Designing a minibinder against Mini-ribonuclease 3

The most distinctive residue of this site is a target lysine that reaches from a helix into a cluster of acidic binder side chains. The target is Mini-ribonuclease 3 from Bacillota, and the binder is a helical protein of 94 residues. All structures and outcomes here are computed rather than measured, with each effect coming from a comparison of modelled interfaces.

Target sequence: MNTDCDNHSRVQGLAPITPLVKKPNEMPGLALAYMGDAVWEMFVRQHLLCKGEMQPNRLHKYATHYVKAKSQADVLHYLTESLSEEELAVVKRGRNAKSGSTPKNGDIIDYRYATGFESLLGYLYLHGRFDRLQELASRSIEWLESQDN

Starting binder: MTEDERTMERLYRRAQRLAEFFRRKGIKEADKAIERFMERMRDLRERFFGDPSLTDKQKRDIINEAYRATLHFRFEAEDIEEEAERRRRGGGNQ

Co-folded model of the target and the binder:
């Protein structure tokens, strides 16, 4: 087991530059998803770079596989067995949130569950639960890659 | 038994426990949702084990349908529970 890279990338307690006005459990699902979109993208980009892909066009192309709504929805459904009641409630808040725009190419059900996935990651990040966040992000990437057989 | 076969059996047992959890709450409005969920899960299990010509990808697709059906049912049942609770409280005021 090689955890040296993972240990260096785990940062104890990232404080916001600007203090939070609301606790994460009081934030709307779309606000949590807004943060979670960036958090997920960060893990995906880190993963691709750590695998040795350095070409920007290839990075962008490969990242799409992970960040598209279908992939996020599928990952969320897989993860459900591992989620606590608190985490499932956050997922539901994101899934139930109404966006003003409809996805052009996507299944609306996939879009709603992808928002739930992003809300969960945003929640964990803003709540400072970084070990849990790392666990779920890692498992999500691994599971998506196992589906590519 | 393969890993996919173990996964499908585990998901089916989880579905049974989840359905029983909501049955024990005694909310009549949930009975149809519980029946549809278990019928779906039985169908998925029967398709998974009953067709020897399935490819590994087709088996994984059935497993992914089972994951999806389970979360959909859980949230549906929770919504029904919340609505029934709301009517019980609101009905007392009329």

That lysine is target K92, and it faces the binder's third helix. Below, target residues are always labelled as such, and all others belong to the binder. Each mutant is made from the current lead, initially the starting binder.

Mutant 1. N64L replaces a third-helix asparagine that rests on target W143 and hydrogen-bonds to target Q147. With it introduced, predicted affinity rises, and this becomes the current lead. Leucine gives up the hydrogen bond but lies against target D74 and W143, suggesting that nonpolar contact beside the tryptophan is worth more.

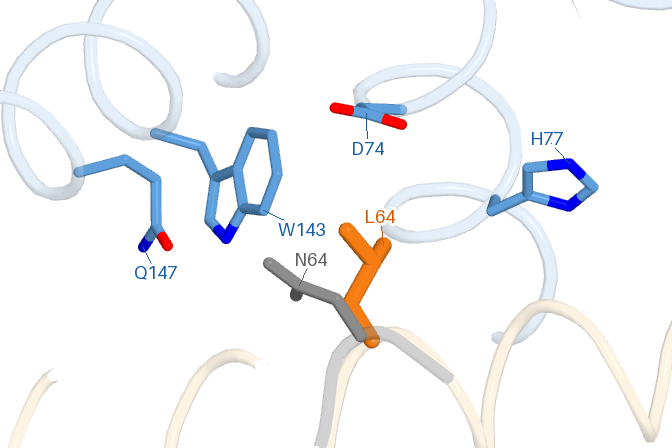
N64L near target D74, H77, W143 and Q147, with the old side chain gray, the new one orange and target residues blue. In every panel, a dashed line is a polar contact in that particular model; only those that persist from model to model count as bonds in the text.

Mutant 2. D79N neutralizes a third-helix aspartate that forms a salt bridge with target K92. Following this substitution, the target is expected to be bound far worse than by the current lead. No reliable pose emerges. Asparagine is nearly the same size, so the missing charge is the likely cause.

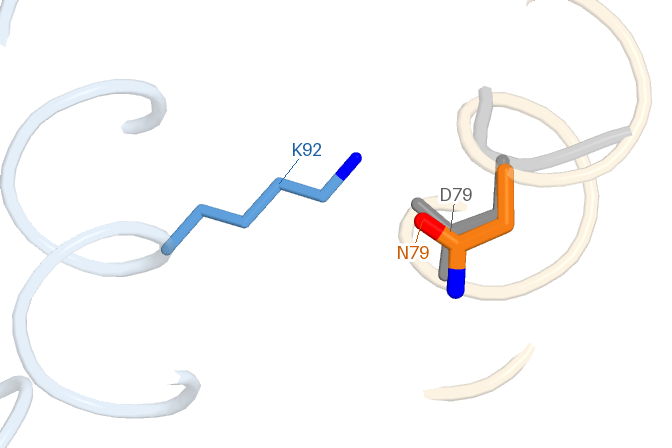
D79N laid onto the earlier design's pose, beside target K92.

Mutant 3. R14W + Y67R + F75W + E78Q spans the interface. R14, in the first helix, touches target E81, while Y67 lies on target H77 and Y78. F75 sits among target V91, K92, R95 and Y113, and E78 pairs with target K92. If these substitutions are engineered in, the target is predicted to find the binder a looser partner. R67 adds a salt bridge to target E81 and W75 keeps the same neighbors, but W14 loses contact and Q78 only grazes target K92. R68 also parts from target D74, and L71 from target L76 and H77. These losses plausibly outweigh the new bridge.

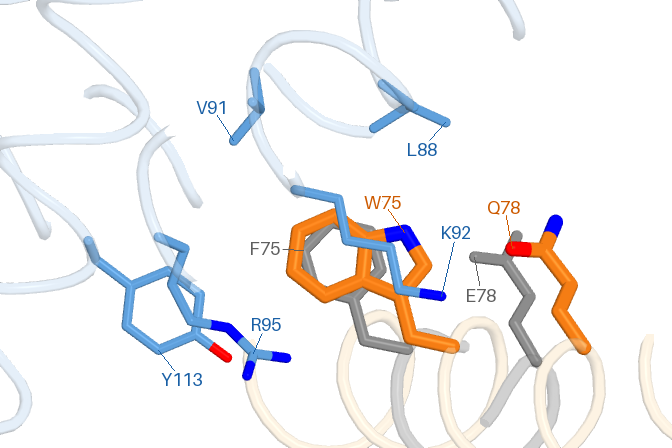
F75W and E78Q with target L88, V91, K92, R95 and Y113.

Mutant 4. E29A trims a second-helix glutamate with no stable target contact. The change leaves computed affinity about the same and is not kept. Alanine makes no contact either, which probably explains the indifference.

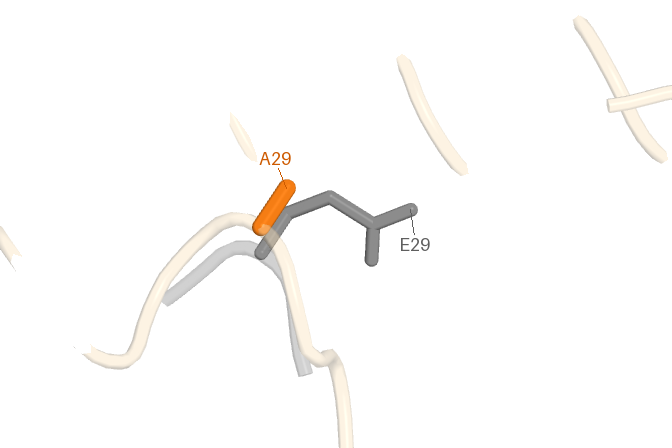
E29A, with no target residue close enough to draw.

Mutant 5. Y12F + E85Y alters positions in the first and third helices, both off the interface. This mutant is predicted to bind about as strongly as the current lead, which stays. Neither new residue engages the target, and a hydrogen bond appearing between Y67 and target E81 brings no evident benefit.

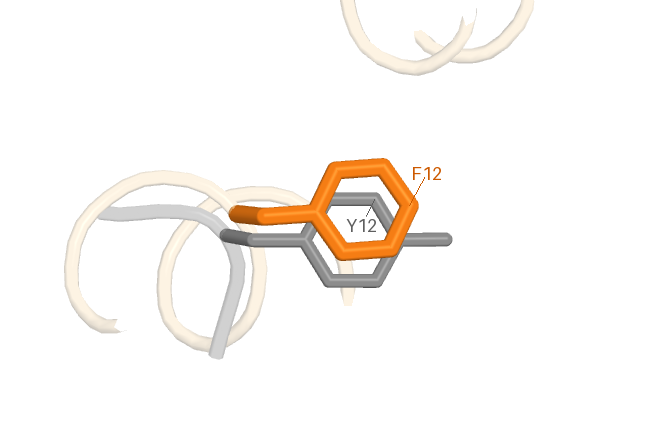
Y12F, with no target residue within drawing range.

Mutant 6. L11K + E82L changes a first-helix leucine that brushes target E81 and a third-helix glutamate paired with target K92. The predicted effect is much weaker binding. The binder cannot be placed with confidence. Removing the salt bridge could be responsible, as could a lysine disturbing the binder's own helix packing.

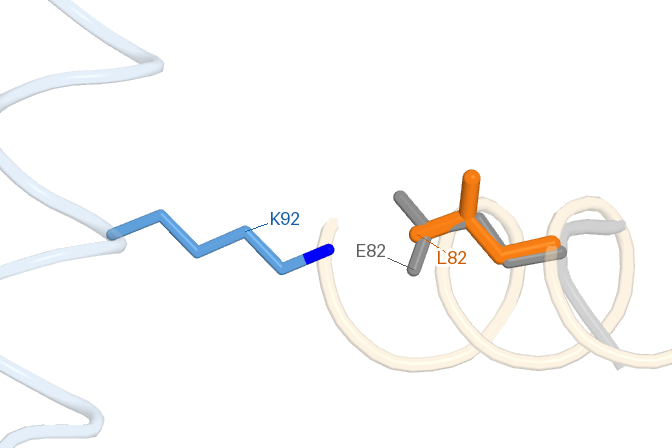
E82L overlaid on the earlier design's pose, near target K92.

Mutant 7. R45K + Y67R changes a noncontacting second-helix arginine and the tyrosine lying on target H77 and Y78. With the pair introduced, modelled affinity rises, and both enter the current lead. K45 stays off the target, while R67 keeps the tyrosine's neighbors and adds a salt bridge to target E81, although L71 slips off target T80. The bridge is the likeliest benefit, perhaps masked in mutant 3, but Y67R is not tested alone.

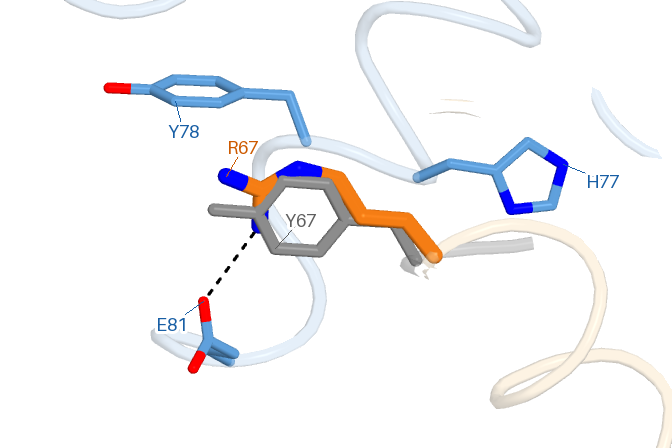
Y67R with target H77, Y78 and E81.

Mutant 8. L64N + R67Y + L71G + R74Y reverts the residues meeting target D74 and W143 (L64) and target H77, Y78 and E81 (R67). It also replaces L71, nestled against target L76, H77 and Y113, and R74, which pairs with target E85 and touches target L88. Following these substitutions, the target is expected to be bound about as well as by the current lead, which stays. G71 makes little contact, and salt bridges from positions 67, 74 and 79 vanish. Meanwhile N64 regains target Q147, Y67 reaches target W143, Y74 rests on target L88 and H72 settles against target Y113. These may compensate, but the contacts do not fully explain such tolerance.

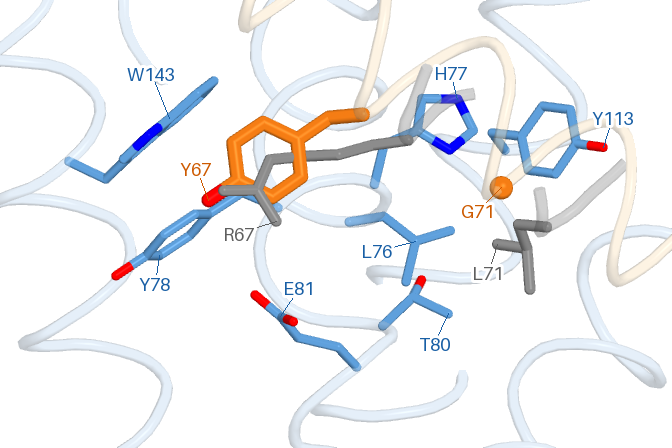
R67Y and L71G with target L76, H77, Y78, T80, E81, Y113 and W143.

Mutant 9. L71R changes only the leucine against target L76, H77 and Y113. If it is engineered in, the target is predicted to find the binder a far looser partner. No dependable complex forms in the model. Since glycine is tolerated in mutant 8, the trouble is probably bulk and charge in a confined spot, more than the loss of leucine.

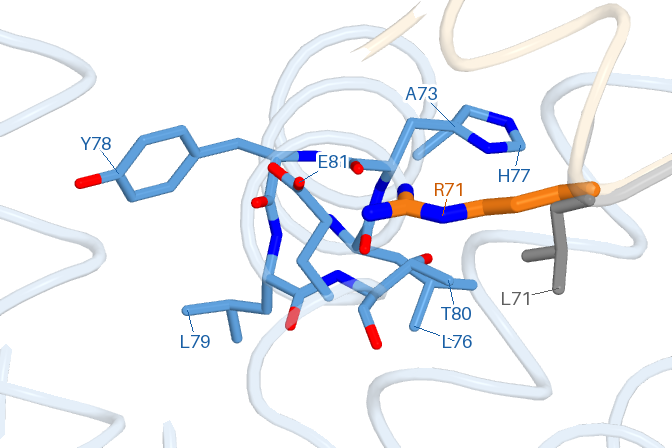
L71R laid onto the earlier design's pose, among target residues including L76, H77 and T80.

Mutant 10. D4Y + E29A + D61S + H72I changes a noncontacting residue in each helix, plus a histidine hydrogen-bonded to target Y113. The combination increases computed affinity and becomes the current lead. I72 now presses against target Y113, L71 regains target T80, and R68 no longer sits near the like charge of target K70. Y4, A29 and S61 remain off the target. Nonpolar contact with the tyrosine ring is a plausible reason, though indirect help from the other substitutions cannot be excluded.

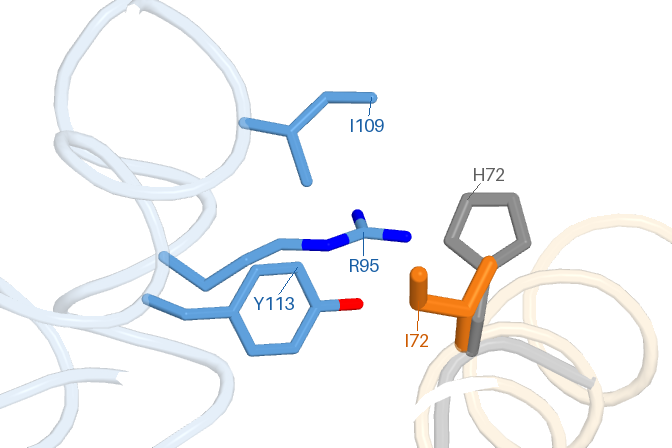
H72I with target R95, I109 and Y113.

Mutant 11. In L11E + R60P + R68E + L71Y, the original L11 skims target E81, and R60 skims target S146, Q147 and N149. R68 leans on target H77, and L71 contacts target L76, H77, T80 and Y113. This mutant is predicted to bind far less strongly. Its placement is uncertain, and there are several suspects: proline in a helix, new negative charges, and a large ring at position 71.

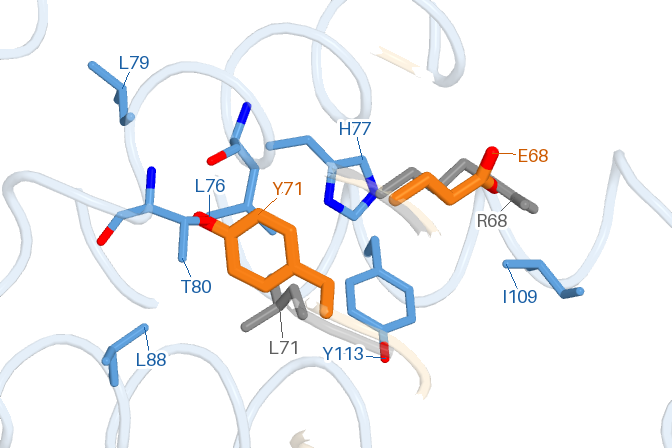
L71Y and R68E overlaid on the earlier design's pose, near target residues including L76, H77, T80 and Y113.

Mutant 12. R10K + L71V shortens a first-helix arginine paired with target E81 and the leucine contacting target L76, H77, T80 and Y113. The expected effect is much weaker binding. K10 loses the salt bridge, and V71 no longer reaches target L76. Given mutant 8, the lost bridge may matter more, although branched valine could also fit the helix poorly.

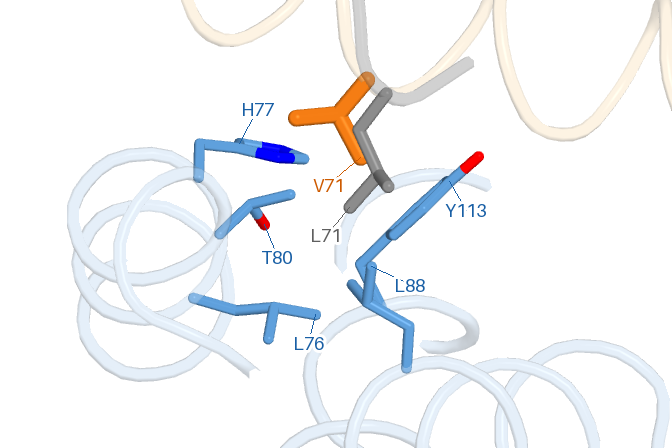
L71V with target L76, H77, T80, L88 and Y113.

Mutant 13. R60S replaces the third-helix arginine that skims target S146, Q147 and N149. With it introduced, predicted affinity holds roughly steady, and the current lead stays. Serine hydrogen-bonds to target Q147, but at the interface edge, competition from water probably makes that worth little.

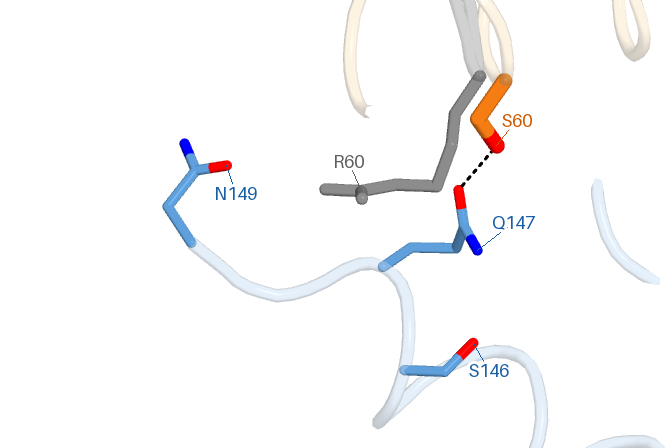
R60S with target S146, Q147 and N149.

Mutant 14. K57L + R60D + R68T + R74N replaces basic residues along the third helix. K57 has no stable contact, R60 lies at the edge near target Q147, R68 touches target H77, and R74 pairs with target E85. Following these substitutions, the target is expected to be bound far worse. There is no trustworthy pose to inspect, but stripping positive charge opposite target D74, E81 and E85 may spoil the electrostatic match.

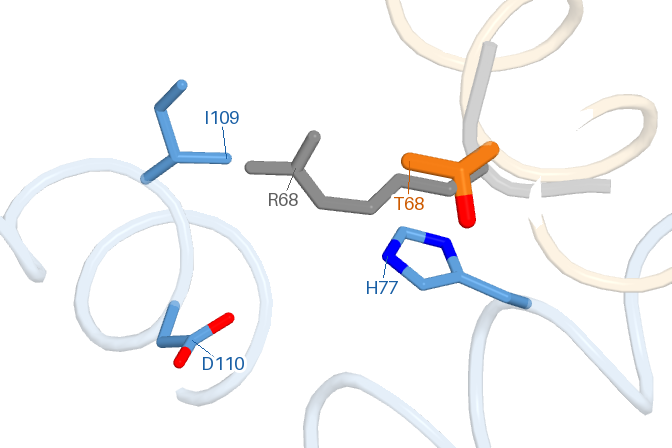
R68T with target H77, I109 and D110.

Mutant 15. R60T + F75K changes that same edge arginine and the phenylalanine surrounded by target V91, K92, R95 and Y113. If both are engineered in, the target is predicted to find the binder a much looser partner. The model settles on no convincing arrangement. Because position 60 accepts serine, suspicion falls on F75K, which trades an aromatic ring for a positive charge beside target K92 and R95.

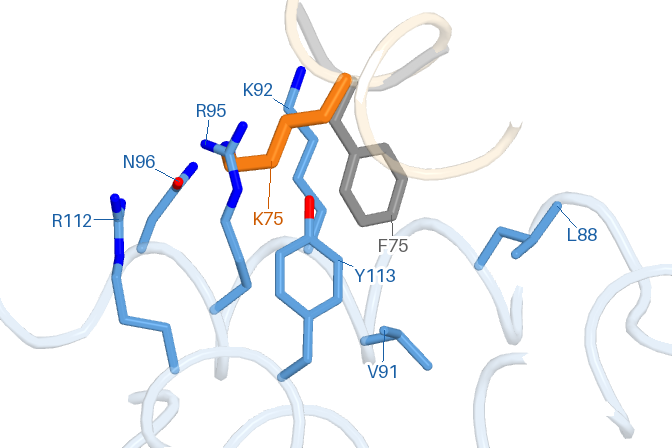
F75K laid onto the earlier design's pose, among target residues including V91, K92, R95 and Y113.

Mutant 16. R14V + K57L replaces the arginine resting on target E81 and a noncontacting lysine. The change decreases modelled affinity. Neither new residue holds a target contact. As in mutant 3, losing a long, positive side chain near target E81 is a reasonable explanation, though neither mutant isolates it.

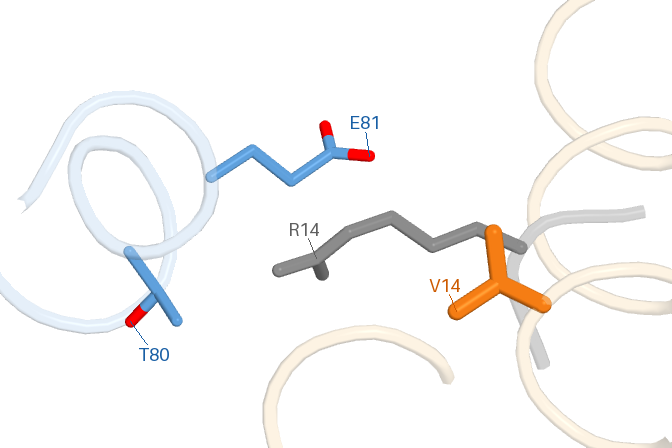
R14V with target T80 and E81.

Mutant 17. R68T + D79E changes the arginine on target H77 and the aspartate that now bridges target K92 and R95. This mutant is predicted to bind far less strongly. No well-defined pose results. Glutamate keeps the charge but may be too long, while R68T, also present in mutant 14, could equally be responsible.

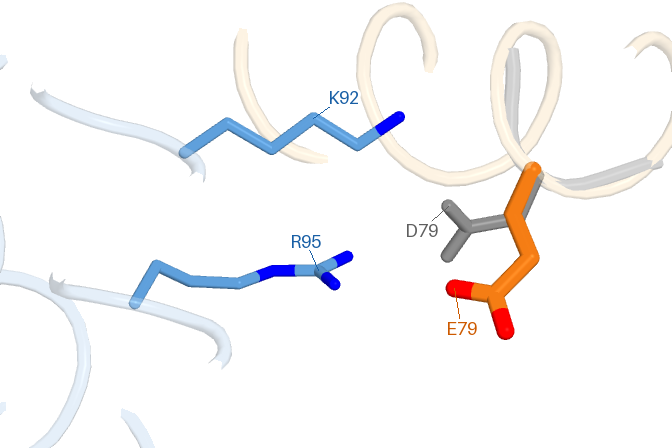
D79E overlaid on the earlier design's pose, beside target K92 and R95.

The best design overall is mutant 10, carrying D4Y + E29A + R45K + D61S + N64L + Y67R + H72I. It is predicted to bind far better than the starting binder, with a confidently modelled interface.

Final binder: MTEYERTMERLYRRAQRLAEFFRRKGIKAADKAIERFMERMRDLKERFFGDPSLTDKQKRSIILEARRATLIFRFEAEDIEEEAERRRRGGGNQ

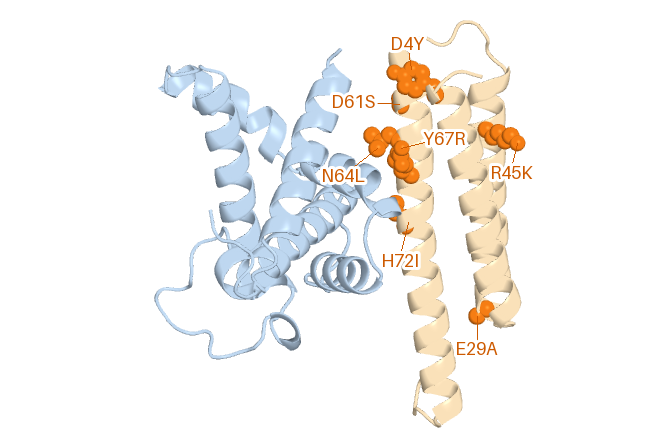
The final complex, with the target pale blue, the binder pale orange and side chains that differ from the start as orange spheres.

The predictions favor a helix with a nonpolar stripe and matched charges on either side. The stripe uses L64 against target W143, L71 and I72 around target Y113, and F75 beside target V91. Acidic E78, D79 and E82 face target K92, with the clearest evidence for aspartate at 79, which also reaches target R95. Arginines at 10, 14 and 67 surround target E81, while R68 rests on target H77 and R74 pairs with target E85, although mutant 8 shows that positions 64, 67, 71 and 74 can change together at little predicted cost.

The predictions argue against neutralizing D79 or putting arginine at 71. Less directly, they discourage removing the other acids near target K92, placing tyrosine at 71 or lysine at 75, and replacing R10, R14 or R68. They offer little reward for an extra hydrogen bond at the edge, or for substitutions made only away from the interface.